# Interface mutations in a nanobody designed against acylphosphatase

## The starting design

The starting design was a nanobody (VHH) of 116 residues, modelled against a helix and a neighbouring strand of an acylphosphatase from Actinomycetota. Every structure and outcome described here reflects a computed view of the interface, with nothing measured at the bench.

Target sequence: MEDRTRVHVFVNGDLPQQEFCDAIATKAEEQNVTGWVKALSDGRIEAVLEGPRDEVYRVVGLCRAGPKGAKVDGVQVDREPPKNEKTFKKKK

Starting nanobody: QLQLVESGGGLVQAGGSMRLSCAASGSIIYILMGWHRQAPGKQRELVAAIDNYGMLRDDSVKGRFTISRDNTKNTVYLQMNSLKVEDTAVYYCARGIDDLYYFDYWGQGTQVTVSS

Predicted structure:
């Protein structure tokens, strides 16, 4: 029985990218979710979130709502087989 | 009470395409809607889900299936392309109860059979 969920997430919209990445990282750490988040040069946010099912989807919920100042136009979530991510980090 | 009616299933050759429809009896504009499938002897699994804020899809169908909806018709669609024998299952439309991808109400299901 598998107890980890992994998702690959893209957020598009009018996004304050650094603040968005910071918010995702903070929430992921609070929820014991591992993976990474990256600001893309085209303005999107890309993240990988891995951990307990409900905690992962709570972080996805933050991506859908956005921190103050963000206008989220859409979130694409691809569920993937877990890869046993050990930490959460912000990527360049 | 919300009612969900699936349609569009049937027999299709491998490599073919099929579009499933899920007609809801009421507004779905703020509701998470999902497609699940259950193959013989397997557990029911989430295939894709959609709401106003985005969509989710499972890796097993990435690049082949597309979920969409038409809020004016209160209908959710699952476009299935490049069908494989392993896609054979009963496909269920479901209503989500929250944004954690839990579902609390299910249609009757529509059979999809992919032959080689």
């Amino acid at each position: 029985m598998e107890d980890r969920t992994r998702v690959h997430v893209f957020v598009n919209g009018d996004l304050p990218q650094q603040e968005f990445c910071d918010a995702i990282a903070t929430k992921a750490e609070e929820q014991n979710v591992t993976g990474w988040v990256k600001a893309l040069s085209d303005g999107r946010i890309e993240a990988v979130l891995e951990g307990p099912r409900d905690e992962v989807y709570r972080v996805v919920g933050l991506c859908r709502a956005g921190p103050k100042g963000a206008k989220v136009d859409g979130v694409q979530v691809d569920r993937e087989p877990p890869k046993n991510e050990k930490t959460f980090k912000k990527k360049k | 009470q919300l009612q969900l009616v699936e349609s569009g299933g049937g027999l299709v050759q491998a490599g073919g395409s099929m579009r499933l429809s899920c007609a809801a009896s009421g507004s779905i504009i703020y509701i998470l809607m999902g497609w699940h499938r259950q193959a013989p002897g397997k557990q029911r699994e989430l295939v894709a889900a959609i709401d106003n804020y985005g969509m989710l899809r499972d890796d097993s169908v990435k690049g082949r299936f597309t979920i969409s909806r038409d809020n004016t018709k209160n209908t959710v669609y699952l476009q299935m392309n490049s069908l494989k024998v392993e896609d054979t299952a009963v496909y269920y439309c479901a209503r989500g109860i929250d944004d954690l991808y839990y579902f609390d109400y299910w249609g009757q299901g529509t059979q999809v059979t992919v032959s080689s």

Residues are numbered sequentially along each chain, without an antibody numbering scheme. The binder's CDR2 lay along the target strand, where binder Y53, M55 and R57, followed by framework residue D59, made main-chain hydrogen bonds with the backbone of target V75, V77 and R79. Salt bridges flanked this pairing, joining binder D51 to target R64, binder R57 and K62 to target D78, and binder D58 to target R79.

The target helix was covered by CDR3, whose L100, Y101 and Y102 met target R53, D54, Y57 and R58. Binder L56 also rested against target Y57 and V77, spanning helix and strand. All mutations were made in the binder, and each mutant was built from and compared with the working design, meaning the best sequence up to that point.

## Y53W + Y101M

Against the working design, Y53W + Y101M likely lost on predicted binding by a wide margin. Binder Y53 had leaned on target R64 and paired with the backbone of target V75, while binder Y101 had contacted target R53 and Y57. The mutant could not be placed reliably on the target, and the loss could not be assigned to either mutation.

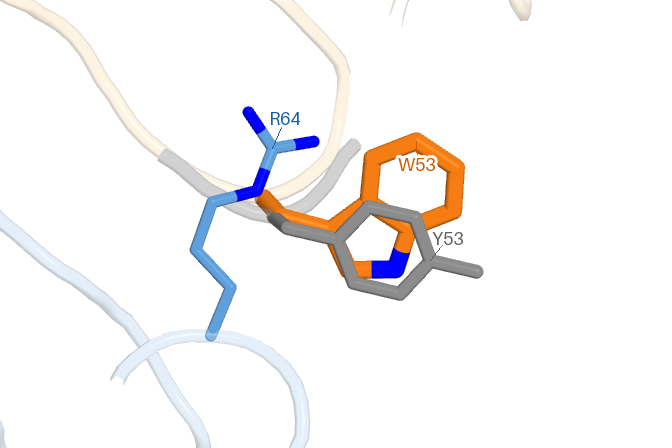
Y53W beside target R64, with the old side chain in gray, the new one in orange and the target in blue. Only one of the repeated predictions is pictured each time, with dashes for its possible hydrogen bonds; the discussion ignores those that don't recur across predictions.

## D51L + Y101F

When placed in the working design, D51L + Y101F shifted predicted binding very unfavorably. Leucine could not keep the salt bridge between binder D51 and target R64, whereas phenylalanine retained a ring of the kind that had met target Y57. The lost charge was a plausible cause, but this mutant gave no dependable structure and did not separate the mutations.

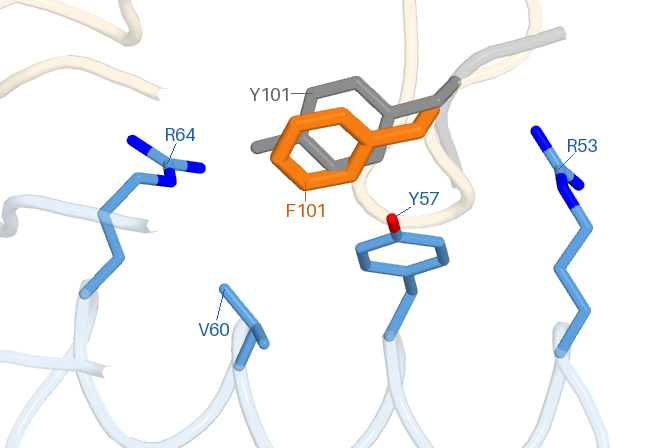
Y101F with target R53, Y57, V60 and R64.

## R57K + L100W

R57K + L100W was expected to weaken binding greatly. Binder R57 had formed a salt bridge with target D78, and binder L100 had lain against target Y57 and R58. Lysine keeps the charge with a different reach, and tryptophan demands much more room than leucine. Either could have disturbed the fit, though the mutant's position was too uncertain to tell.

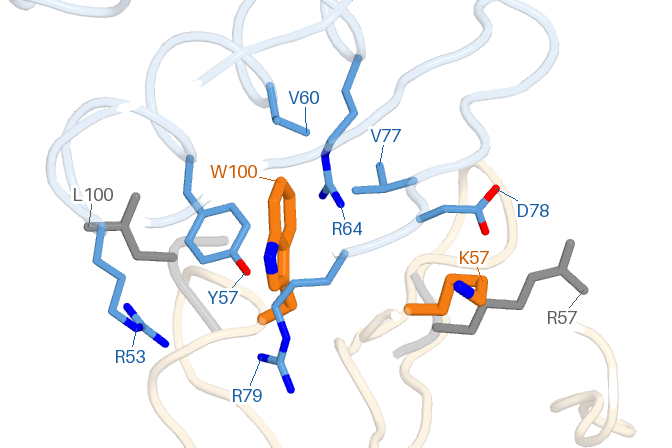
R57K + L100W laid onto the earlier design's pose, with target R53, Y57, R64 and D78.

## Y102D

Compared with the working design, Y102D likely lost on predicted binding. The tyrosine had rested against target R53 and D54 and formed a hydrogen bond with the latter. Aspartate exchanged these contacts for a salt bridge with target R53. The new charge pair apparently did not repay the loss of the ring and its hydrogen bond.

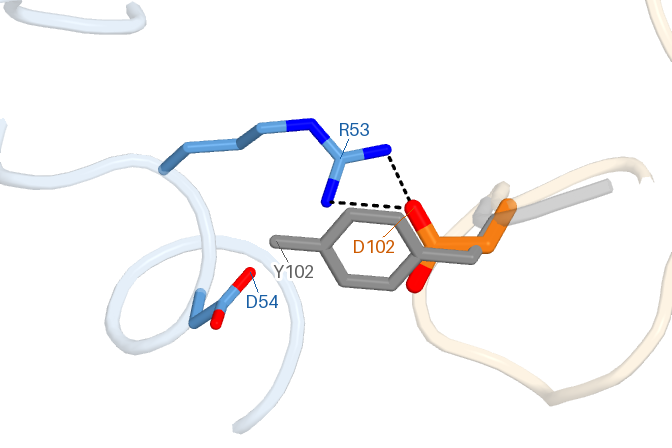
Y102D with target R53 and D54.

## L56I

Introduced into the working design, L56I moved computed binding in an unfavorable direction. Isoleucine still touched target Y57 and V77, but contacts changed elsewhere. Binder D59 left target P81 and approached the like charge of target E80, and binder L100 lost target R58. Branching nearer the backbone may have nudged the interface, at a cost that a new hydrogen bond from binder Y101 to target R64 did not offset.

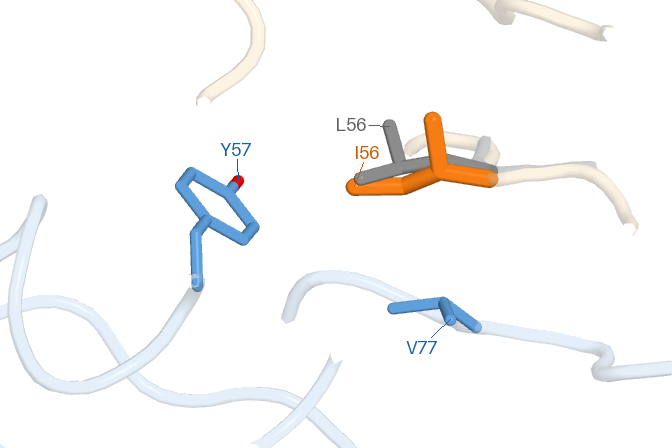
L56I with target Y57 and V77.

## R57N + L100T

R57N + L100T was expected to make binding much weaker. Asparagine removed the charge that had paired with target D78, and threonine offered less nonpolar surface than the leucine beside target Y57 and R58. No trustworthy complex emerged, so both remained only possible explanations.

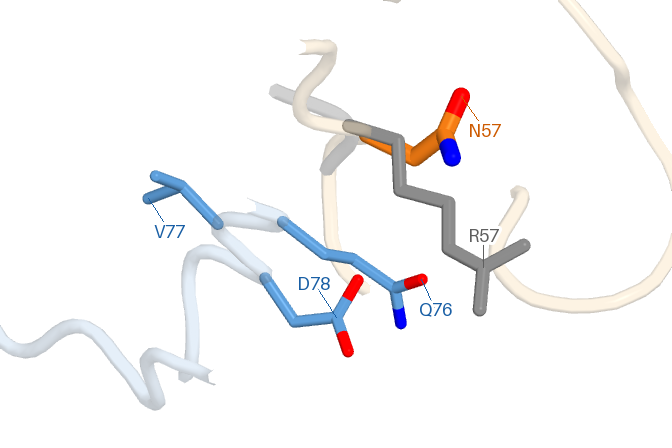
R57N laid onto the earlier design's pose, with target Q76, V77 and D78.

## Y53N

Against the working design, Y53N likely fell behind in predicted binding. The tyrosine ring had lain against target R64, and the mutant's own contacts could not be established. Since the hydrogen bond to target V75 needed only the backbone, a small polar side chain may have offered too little packing or supported the strand pairing poorly.

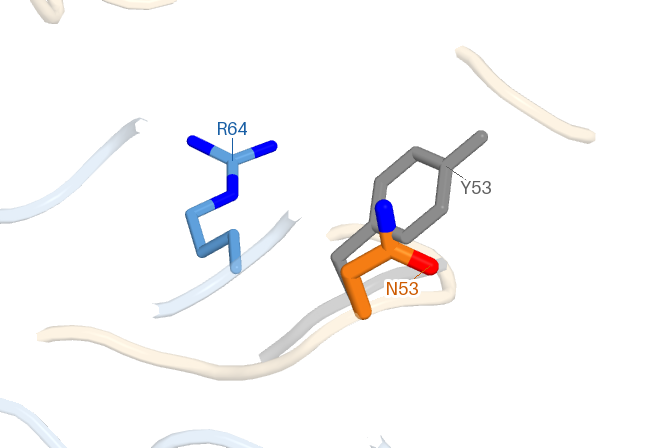
Y53N beside target R64.

## Y101F

Placed alone in the working design, Y101F left predicted binding about where it was, and it was not carried forward. Phenylalanine preserved both the backbone hydrogen bond to target R53 and the contact with target Y57, suggesting that the hydroxyl was dispensable. This also pointed to D51L as the likelier source of the loss in D51L + Y101F.

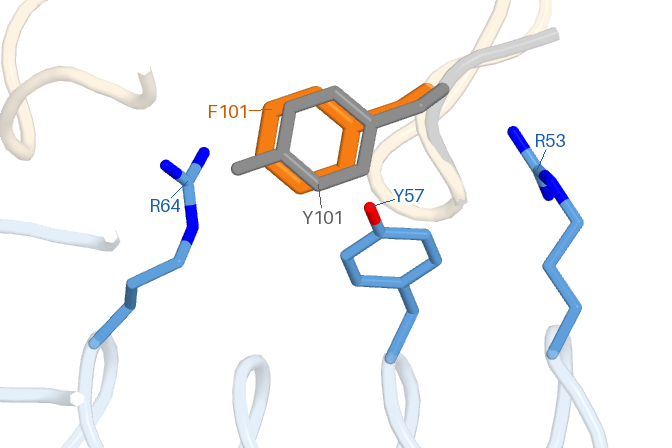
Y101F with target R53, Y57 and R64.

## G54Y

G54Y was expected to weaken binding severely. Binder G54 had only grazed target V75, and with tyrosine there the nanobody took up no well-defined position. The large, rigid ring may not have fitted the space between the target's strand and helix.

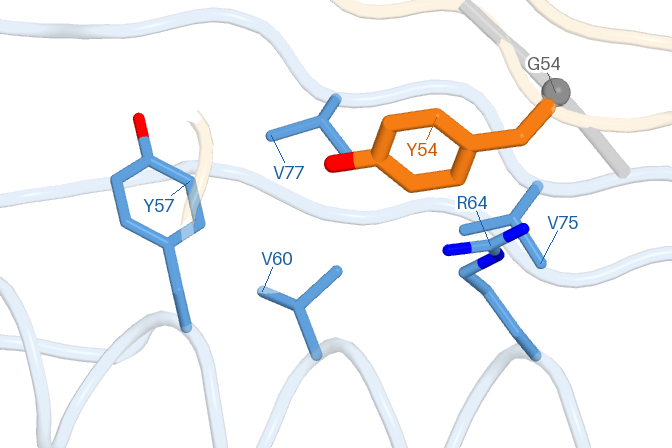
G54Y with target Y57, V60, R64, V75 and V77.

## R57H + D58N

Set against the working design, R57H + D58N likely lost heavily on predicted binding. Binder R57 and D58 had formed complementary salt bridges with target D78 and R79, respectively. Their largely neutral replacements would presumably give up that match, although no reliable structure was available and their separate effects were unknown.

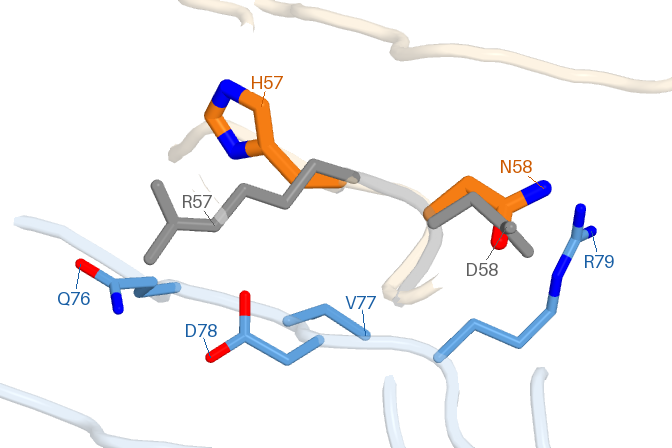
R57H + D58N laid onto the earlier design's pose, with target Q76, V77, D78 and R79.

## Y101N

In the working design, Y101N produced a large unfavorable shift in computed binding. The tyrosine had lain against target Y57, while the asparagine mutant could not be positioned with any certainty. Because phenylalanine had been tolerated, the result suggested that the ring was the useful part of this side chain.

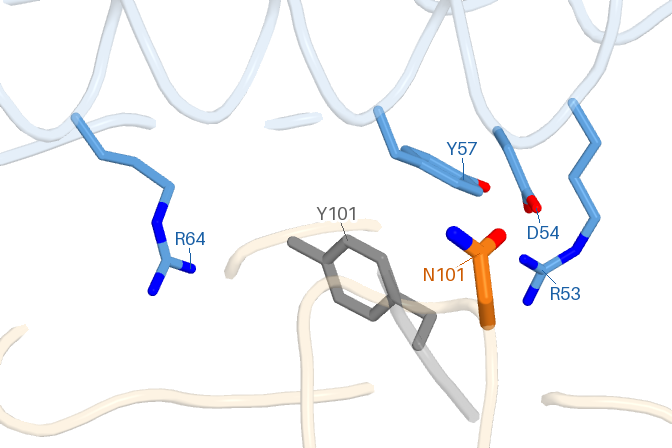
Y101N laid onto the earlier design's pose, with target R53, D54, Y57 and R64.

## M55I + L100G

M55I + L100G was expected to reduce binding sharply. Binder M55 had paired through its backbone with target V75 and V77, which isoleucine could in principle also do. Glycine removed the side chain that had met target Y57 and R58, and may have loosened CDR3. The mutant's placement was unresolved, and the starting sequence remained the working design.

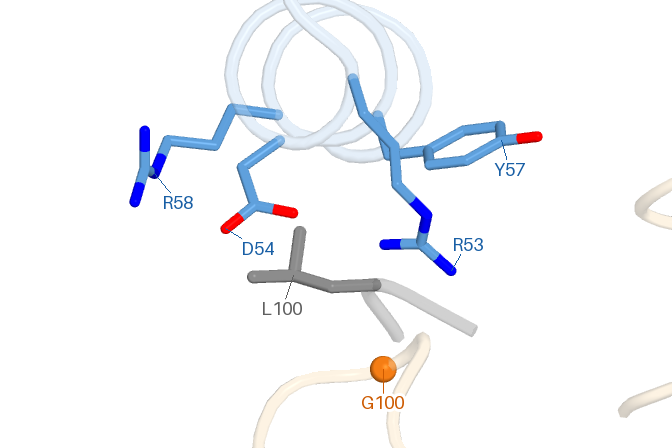
L100G laid onto the earlier design's pose, with target R53, D54, Y57 and R58.

## G54L + M55T

Against the working design, G54L + M55T likely won on predicted binding, and both mutations were carried forward. Where glycine had scarcely reached the target, binder L54 contacted target R64, V75 and V77. Binder T55 kept the backbone bonds to target V75 and V77, while binder L100 exchanged its contact with target R58 for one with target D54.

Leucine plausibly filled a space that glycine left empty and tyrosine could not fit. Threonine, however, favors extended backbones and may also have contributed, so the gain belonged to the pair.

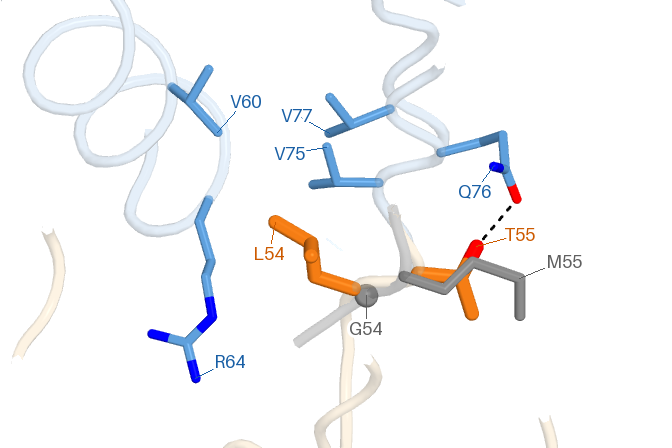
G54L + M55T with target V60, R64, V75, Q76 and V77.

## Y101F after G54L + M55T

When placed in the updated working design, Y101F shifted predicted binding favorably and was retained. Like tyrosine, phenylalanine touched target Y57 and bonded through its backbone to target R53, while neighbouring binder L100 regained target R58. The unchanged contacts at binder position 101 did not explain the gain, though a small adjustment of CDR3 might. Given the earlier tie, the value of this mutation appeared to depend on its background.

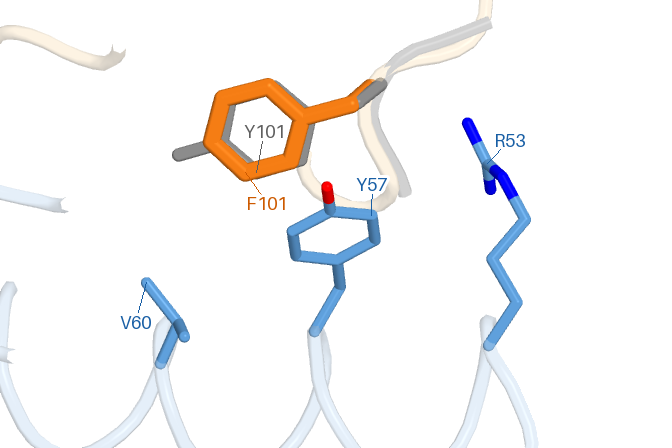
Y101F with target R53, Y57 and V60.

## T55I

T55I was expected to leave binding essentially as it was, and threonine stayed in the working design. Both residues made the same backbone hydrogen bonds with target V75 and V77. Both also branch at the beta carbon, so backbone geometry may have mattered more here than polarity. The tie cast suspicion on L100G in M55I + L100G, although the backgrounds differed.

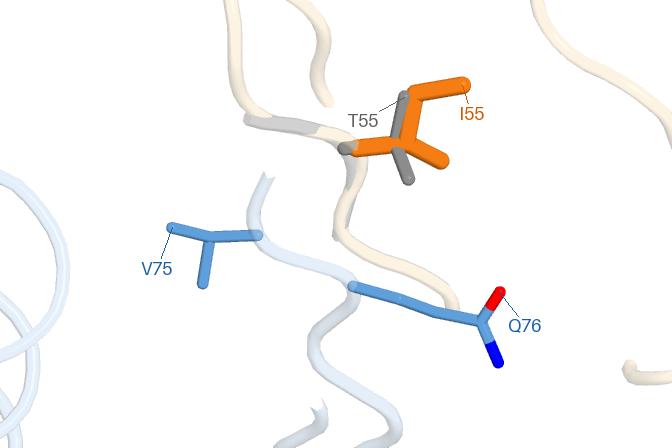
T55I with target V75 and Q76.

## R57W

Relative to the working design, R57W likely lost on predicted binding, and arginine was kept. Tryptophan maintained the backbone pairing with target V77 and R79 but gave up the salt bridge to target D78. This single mutation suggested that the charge pair added something beyond the strand pairing.

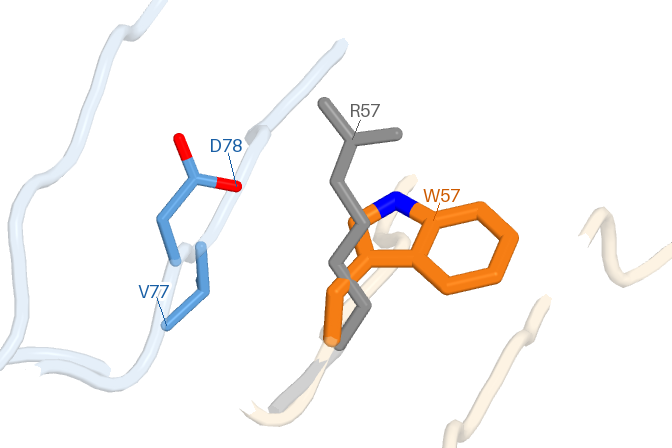
R57W with target V77 and D78.

## Y53V

Introduced into the working design, Y53V moved computed binding in a favorable direction and was adopted. By this stage binder Y53 no longer leaned on target R64 and made only its backbone bond to target V75. Valine kept that bond and added contact with target G74. Binder L56 also reached target R79, and binder L54 recovered the contact with target R64 seen when it was introduced. A compact, nonpolar residue that favors strands may have suited this site better than tyrosine or, in the earlier background, asparagine.

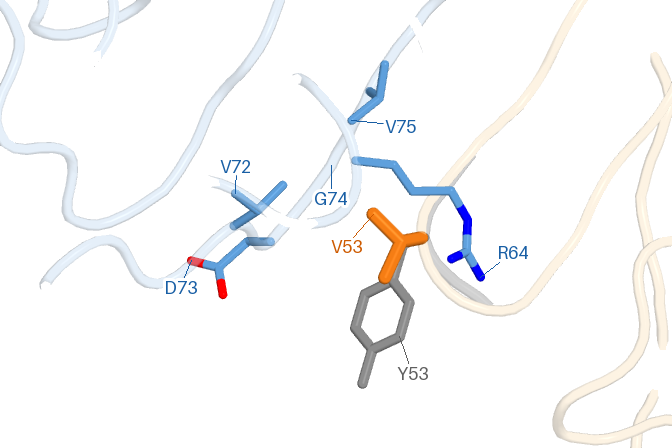
Y53V with target R64, V72, D73, G74 and V75.

## The final design: Y53V + G54L + M55T + Y101F

The highest-ranked design in the series carried Y53V + G54L + M55T + Y101F. Its predicted binding was far better than that of the starting design, and its interface was modelled with confidence.

Final nanobody: QLQLVESGGGLVQAGGSMRLSCAASGSIIYILMGWHRQAPGKQRELVAAIDNVLTLRDDSVKGRFTISRDNTKNTVYLQMNSLKVEDTAVYYCARGIDDLFYFDYWGQGTQVTVSS

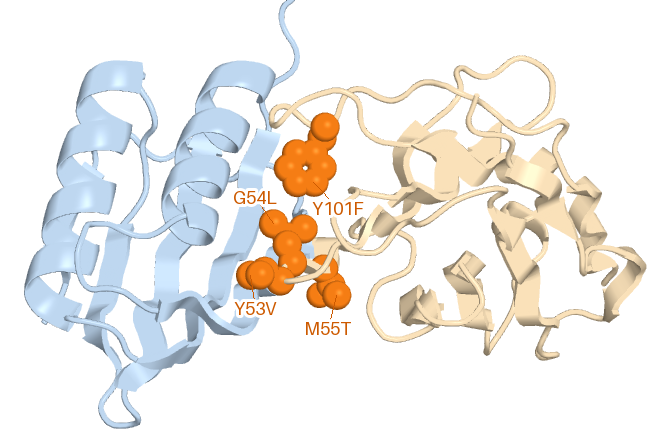
The whole final complex, with the target in pale blue, the binder in pale orange and the side chains of Y53V + G54L + M55T + Y101F as orange spheres.

## What the target asked of a binder

The predictions favored a CDR2 that paired its backbone with target V75, V77 and R79 and carried moderately sized nonpolar side chains: valine at binder position 53 and leucine at 54 and 56. Binder position 55 accepted threonine or isoleucine about equally. Around this segment they favored complementary charges, with binder D51 facing target R64, binder R57 facing target D78 and binder D58 facing target R79. Of these, only R57 was mutated alone, and the framework contacts of binder D59 and K62 went untested. Against the target helix, the preferred CDR3 had leucine at 100, an aromatic ring at 101 (phenylalanine in the final background) and tyrosine at 102.

The predictions argued against tyrosine at binder position 54, isoleucine at 56, asparagine at 53 or 101, aspartate at 102 and the loss of arginine at 57. Every mutant that replaced binder D51, D58 or L100 also fared much worse, although each carried a second mutation. Overall, the favored binder kept its strand pairing and salt bridges while fitting nonpolar side chains closely between the target's strand and helix.